# Side-chain replacements in a minibinder against an Enterobacterales adhesin

Target adhesin: MLAGIILPGKKVPNVSTGIISESVAFSTKQLDKKFKHAADFDVTTTRKNGDTIAEYQTAIKSHLDNKTTYEHGTYLLVPESKVFFNPQTNNVVVVDKSGNFVSGWKLDPQTKQYENFINNGTLR

Starting minibinder: QQQNKKGKKKLIRRLKRRLRRVLRRRLRREFGQEGQETVDDAFDYYDDPDNDEAFLELYRRFFQ

This is the structural model for those sequences.
């Protein structure tokens, strides 16, 4: 299939995943509060300033726009929220019903929390 | 009118502390330390007064 019939100019654009992050609003206040999770998204600096907050926002956007990231479940403590899960990193990003970034972190697959999230779609 | 707003904000702060304590205990029992961290992370979001209506919706769902 992939190798047998490839039309000229047909690609799977990596950029197609950028749509999700464009629908999410990021506040500096919320990014500042959640910077404690930045290392889960490979932002390993310990200094928090305007540049590293911007780096963290970029890392969250990259998670949202990653082609393996998909919407799965809800963060029950934020009503009607959406969870964007990446099965390669085990990272989640939570967006509230109004489209605002809430938080994100790396799930531990050795926990009951992970099993409940994967099987029942309830992140708690 | 200003007295009612001040009283309402004080009440909402009290409800947040109470619900956080209840949820931390319940989710710690169910999911251990990660359950507590999940609650703490949610309440960092609710610490912003702009999210008070979302908080009151959560409260309504748990205590009706």
């Amino acid at each position: 299939m992939l190798a047998g019939i490839i039309l000229p100019g047909k690609k799977v654009p990596n950029v197609s995943t950028g749509i999700i992050s464009e629908s999410v609003a990021f506040s500096t206040k919320q990014l500042d509060k959640k910077f404690k999770h930045a290392a889960d998204f490979d932002v390993t600096t310990t200094r928090k300033n305007g540049d590293t907050i911007a780096e963290y926002q970029t890392a969250i956007k990259s998670h949202l726009d990653n082609k393996t990231t998909y919407e799965h479940g809800t963060y029950l403590l934020v009503p009607e929220s959406k969870v964007f899960f990446n099965p390669q990193t085990n990272n989640v990003v939570v967006v509230d019903k109004s489209g605002n970034f809430v938080s994100g972190w790396k799930l531990d697959p050795q926990t009951k929390q992970y099993e409940n999230f994967i099987n029942n779609g309830t992140l708690r | 009118q200003q007295q009612n707003k001040k009283g309402k904000k004080k009440l909402i702060r009290r409800l947040k502390r109470r619900l956080r304590r209840v949820l931390r205990r319940r989710l710690r029992r169910e999911f251990g330390q990660e359950g507590q961290e999940t609650v703490d992370d949610a309440f960092d979001y609710y610490d912003d007064p702009d999210n008070d209506e979302a908080f009151l919706e959560l409260y309504r769902r748990f205590f009706q």

All structures and binding changes described here were computed from predicted interfaces, and none was measured.

## F to Y at position 31 and D to E at position 41

Replacing F with Y at position 31 and D with E at position 41 was predicted to make no difference to binding, and the starting design remained the baseline. In the binder's first helix, Y31 still packed against target K112 and R124 and added a hydrogen bond to R124, but lost contact with Q113 and N116. In the second helix, E41 preserved the salt bridges to target K34 and K36 and the hydrogen bonds to H37 and S103, while also reaching W105. Gains and losses may have balanced.

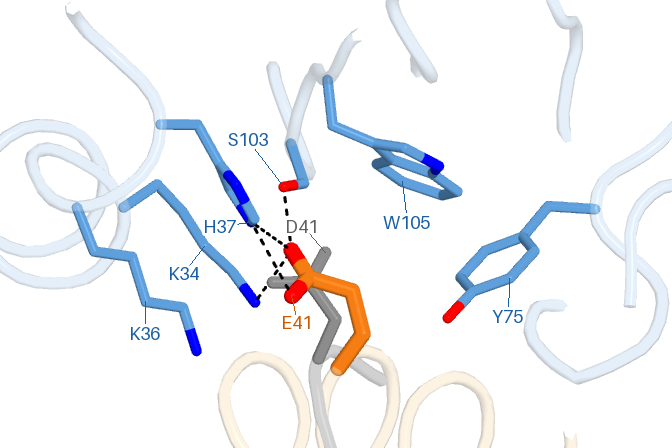
D to E at position 41 near target K34, K36, H37, S103 and W105, with the old side chain gray, the new one orange and target residues blue. Throughout, dashed lines are the polar contacts of just the one model drawn; the text goes by what most predictions agree on, which may be fewer bonds.

## L to I at position 58

Against the target, the form with L to I at position 58 was predicted to perform worse than the baseline and was discarded. Both side chains packed against target L77 and P79 from the third helix, so the contacts did not explain the decline. Isoleucine branches close to the backbone and may have fitted this loop surface less well.

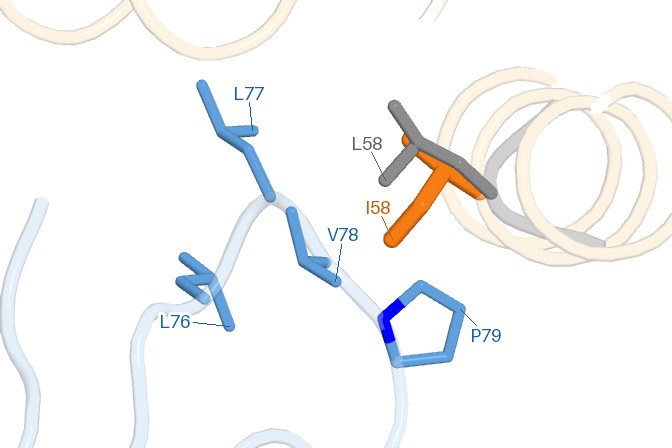
L to I at position 58 beside target L77 and P79.

## D to E at position 44

The predicted effect of D to E at position 44 was favorable, and this variant became the baseline. Both residues, in the second helix, formed salt bridges with target K34 and K36 and a backbone hydrogen bond to K33. With the partners unchanged, one possible explanation was that the extra methylene let the carboxylate meet the lysines more comfortably.

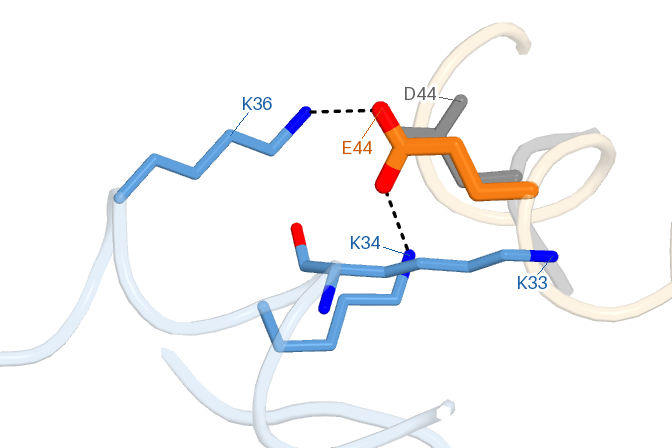
D to E at position 44 beside target K33, K34 and K36.

## L to Y at position 27

Replacing L with Y at position 27 was predicted to improve binding, and Y27 was carried forward with E44. The leucine, in the first helix, had only grazed target L77 and R124, whereas the tyrosine packed against both. An aromatic ring offers a broad face to leucine and arginine side chains, which may have outweighed the contacts lost between binder F31 and target Q113 and between binder T38 and target Y75.

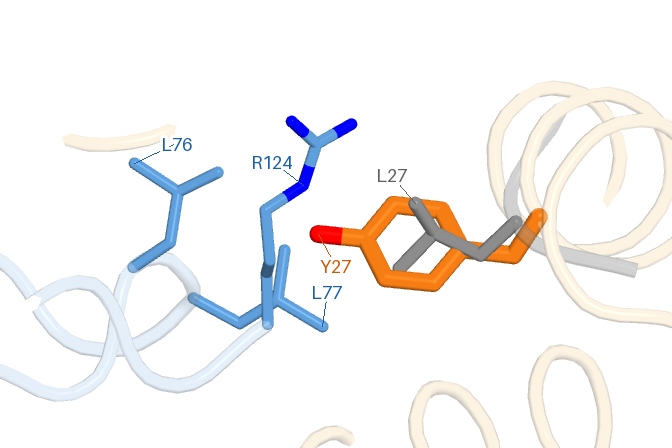
L to Y at position 27 near target L77 and R124.

## Q to N at position 2

The form with Q to N at position 2 was predicted to perform on a par with the baseline, which was retained. Neither amide made a persistent target contact from this site at the start of the first helix.

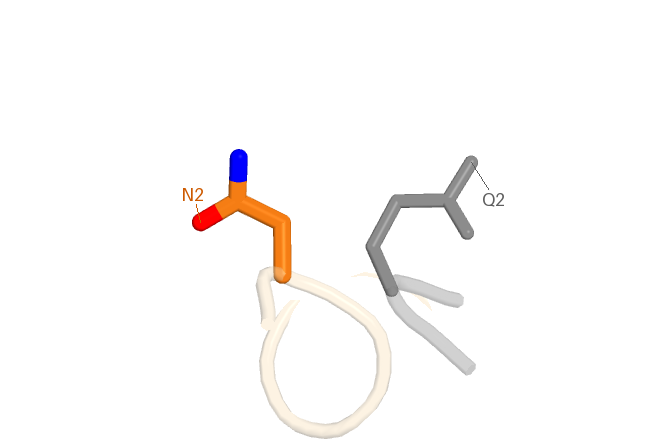
Q to N at position 2, with no target residue close enough to be drawn.

## V to E at position 39 and E to Q at position 44

The predicted effect of V to E at position 39 with E to Q at position 44 was strongly detrimental, and both were discarded. In the second helix, V39 had lightly touched target L77, while E39 only brushed R124. The uncharged Q44 lost the salt bridges to target K34 and K36 and the backbone hydrogen bond to K33. The binder also shifted, breaking the salt bridges from its E30 to target R124 and from its D41 to target K34. Removing one charge beside the lysines and adding another near a leucine could each have contributed.

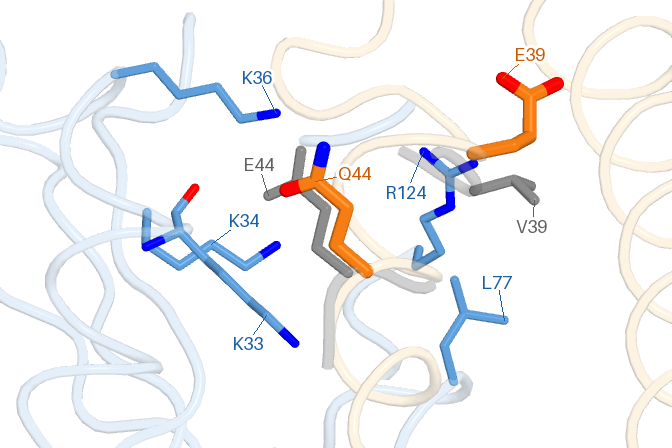
V to E at position 39 and E to Q at position 44, with target K33, K34, K36, L77 and R124.

## E to D at position 44

Reverting E to D at position 44 was predicted to impair binding, so E44 stayed. The aspartate kept both salt bridges to target K34 and K36, although this time it lacked the backbone hydrogen bond to K33. Glutamate was thus preferred with either leucine or tyrosine at binder position 27, suggesting that reach mattered as well as charge.

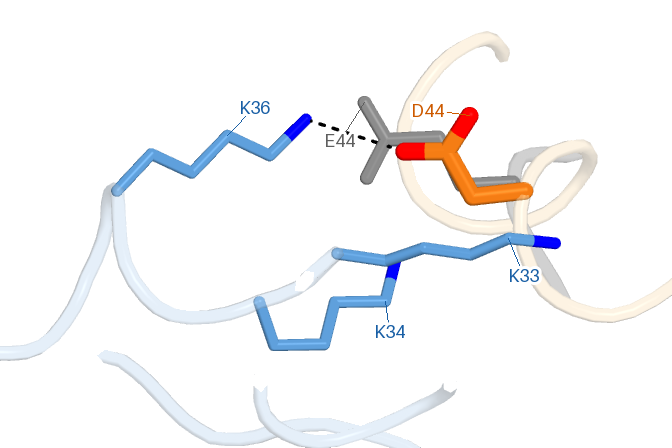
E to D at position 44 beside target K33, K34 and K36.

## D to V at position 41

The form with D to V at position 41 was predicted to perform worse than the baseline and was not kept. Valine retained the backbone hydrogen bond to target K34 and packed against Y75 and W105, but could not reproduce the salt bridges to K34 and K36 or the hydrogen bonds to H37 and S103. Nonpolar packing appeared to be a poor substitute for this polar network.

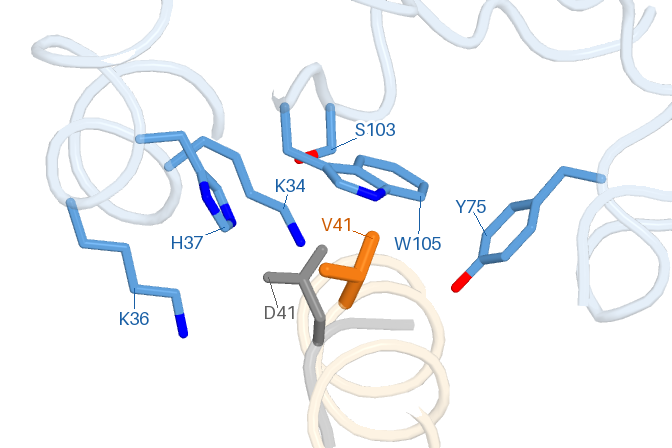
D to V at position 41 among target K34, K36, H37, Y75, S103 and W105.

## R to K at position 17

The predicted effect of R to K at position 17 was neutral, and the baseline was unchanged. The replacement conserved a positive charge in the first helix, where neither residue engaged the target consistently.

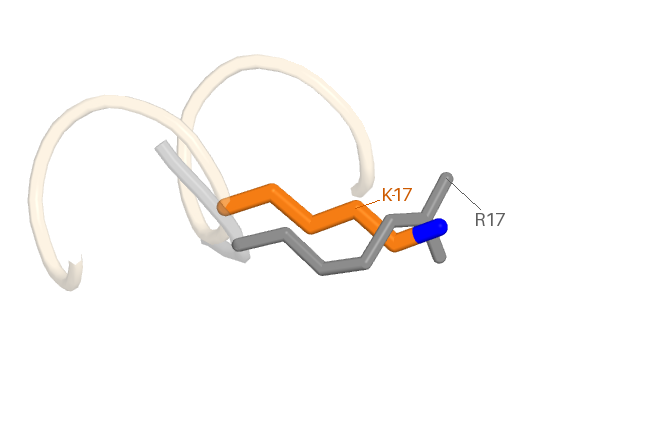
R to K at position 17, with no target residue near enough to be shown.

## V to F at position 39 and D to Y at position 41

Replacing V with F at position 39 and D with Y at position 41 was predicted to impair binding severely, and the pair was rejected. The variant could not be placed reliably on the target, so no new contacts could be assigned. It lacked the carboxylate that had paired with target K34 and K36, and the two rings may have crowded the second helix, but their effects could not be separated.

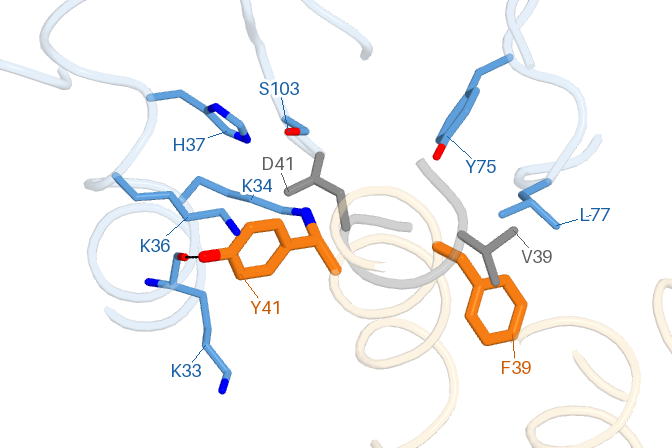
V to F at position 39 and D to Y at position 41, with target residues including K34, K36, H37 and L77.

## T to D at position 38 and A to R at position 54

The form with T to D at position 38 and A to R at position 54 was predicted to perform worse than the baseline and was dropped. In the second helix, T38 had made only marginal contacts in the baseline. D38 formed a backbone hydrogen bond to target Y75 and a salt bridge with R124, which also paired with binder E34 but no longer with E30. In the third helix, A54 had grazed target P79, whereas R54 lay against the similarly charged K97. Repulsion there, or the rearrangement around R124, may have been responsible.

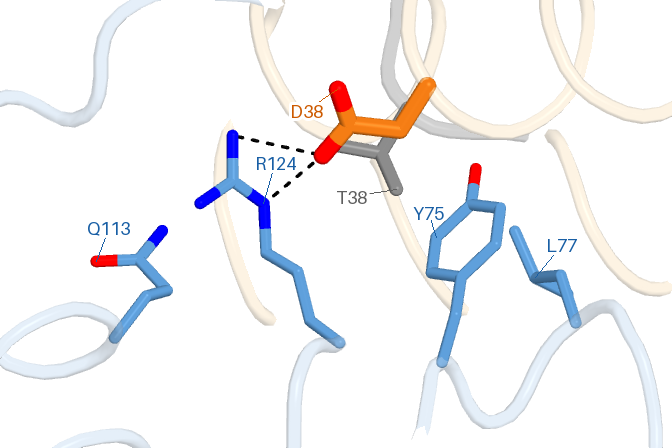
T to D at position 38 near target Y75, L77, Q113 and R124.

## D to G at position 41

The predicted effect of D to G at position 41 was detrimental, and D41 was retained. Only the backbone hydrogen bond to target K34 survived, while the side-chain contacts with K34, K36, H37 and S103 disappeared. Glycine can also destabilize a helix, but the similar outcome with valine pointed to the missing carboxylate as a shared cause.

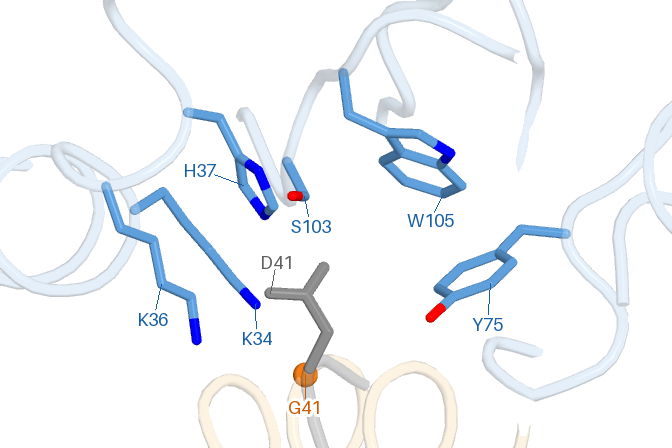
D to G at position 41 near target K34, K36, H37 and S103.

## Y to Q at position 46

Replacing Y with Q at position 46 was predicted to leave binding unchanged, and the baseline kept its tyrosine. Both residues hydrogen bonded from the second helix to the backbone of target L77, suggesting that a polar group could serve here without a ring.

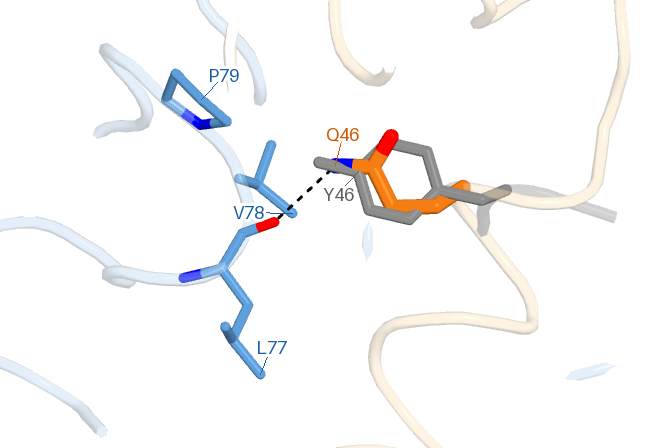
Y to Q at position 46 beside target L77, V78 and P79.

## Y to F at position 27

The form with Y to F at position 27 was predicted to perform worse than the baseline, so Y27 stayed. Phenylalanine packed against the same target residues, L77 and R124. The comparison implicated the hydroxyl, although it made no identified hydrogen bond to the target in the baseline and its role remained unexplained.

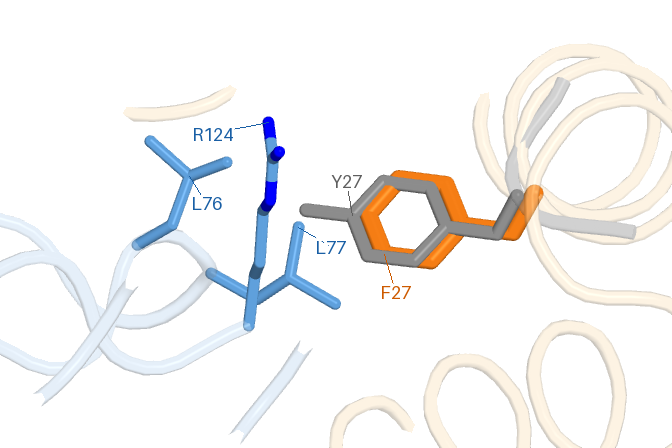
Y to F at position 27 near target L77 and R124.

## A to M at position 42 and D to E at position 47

The predicted effect of A to M at position 42 with D to E at position 47 was strongly detrimental, and neither was kept. Both second-helix residues gained contacts: M42 added target V78 to the alanine's partners Y75 and L77, and E47 formed a salt bridge with target K33, which D47 had only approached. These gains did not account for the outcome. Methionine may have been too large for a site where alanine already packed, but it was not tested alone.

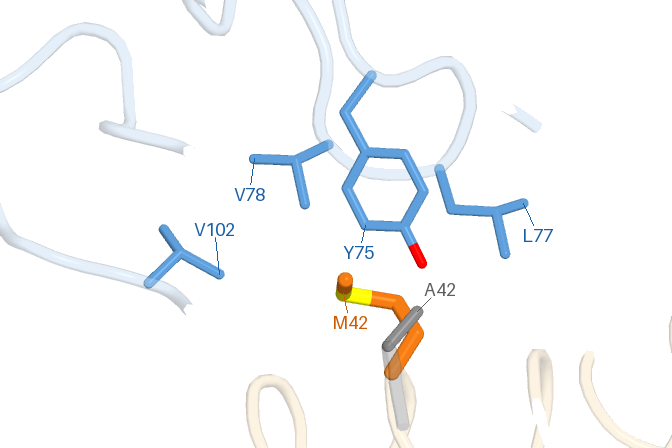
A to M at position 42 among target Y75, L77, V78 and V102.

## A to M at position 54 and L to Y at position 58

Replacing A with M at position 54 and L with Y at position 58 was predicted to improve binding, and this variant became the baseline. Where alanine had scarcely reached target P79, M54 packed against P79, D96 and K97 without bringing a positive charge to the lysine. Y58 kept the leucine's contacts with target L77 and P79, offering the proline an aromatic face. Binder T38 also regained its packing and backbone hydrogen bond with target Y75. Fuller coverage by the third helix was a plausible explanation, although neither replacement could be credited alone.

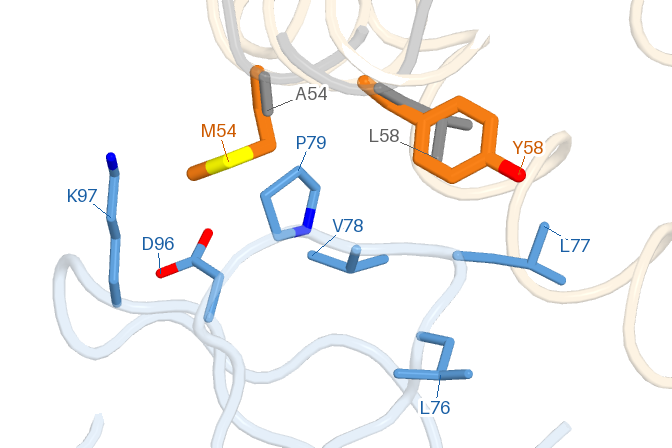
A to M at position 54 and L to Y at position 58, with target L77, P79, D96 and K97.

## T to I at position 38 and E to L at position 57

The form with T to I at position 38 and E to L at position 57 was predicted to perform far worse than the baseline and was rejected. I38 still packed against target R124 but lost the threonine's contacts with Y75 and its hydrogen bond to Q113. In the third helix, L57 kept contact with target P79 and removed a like-charge approach to E80, but gave up the salt bridge with K97. Binder A42 also lost its backbone hydrogen bond to target Y75. Polar losses at either site may have driven the decline.

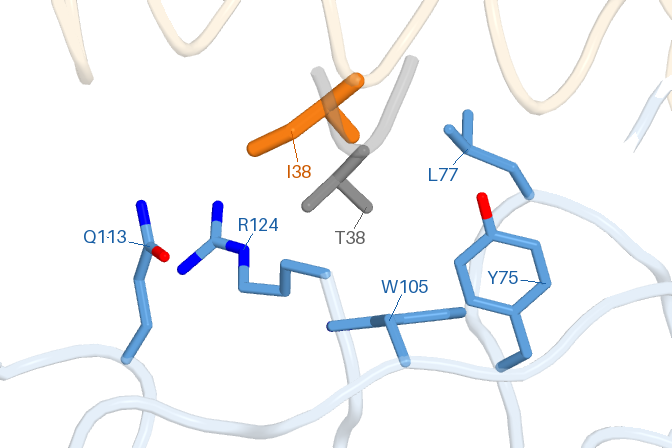
T to I at position 38 near target Y75, L77, Q113 and R124.

## Final design and target preferences

The best design combined Y27, E44, M54 and Y58. It was predicted to bind far better than the starting minibinder, and its interface was modelled with confidence.

Final minibinder: QQQNKKGKKKLIRRLKRRLRRVLRRRYRREFGQEGQETVDDAFEYYDDPDNDEMFLEYYRRFFQ

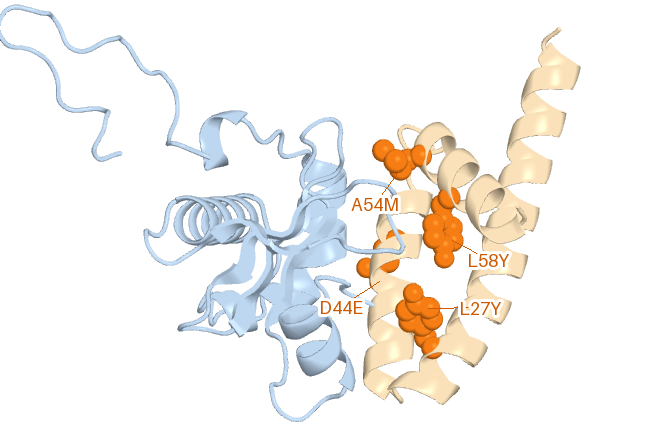
The final complex, with the target pale blue, the binder pale orange and the side chains that differ from the start shown as orange spheres.

The predictions favored acidic binder residues facing target K34 and K36: aspartate at position 41, where glutamate appeared tolerable in a paired variant, and glutamate at position 44. Binder E30, D47, D48 and E57 supplied further salt bridges to target R124, K33, K29 and K97, respectively, although none was tested alone.

Around target L77 and P79, the predictions favored uncharged packing by tyrosine at binder position 27 and by the pairing of M54 with Y58. Binder F31 packed against target K112, Q113 and R124, and the untested Y45 against V78, D96 and V102. Position 46 accepted either tyrosine or glutamine as a partner for the target backbone, while conservative replacements at positions 2 and 17 were neutral.

The predictions disfavored removing the carboxylate at binder position 41, shortening E44, and using phenylalanine at 27 or isoleucine at 58. Paired variants also argued, less conclusively, against neutralizing E44, placing arginine beside target K97, making E57 nonpolar, and putting bulkier or charged side chains in place of binder T38, V39 and A42.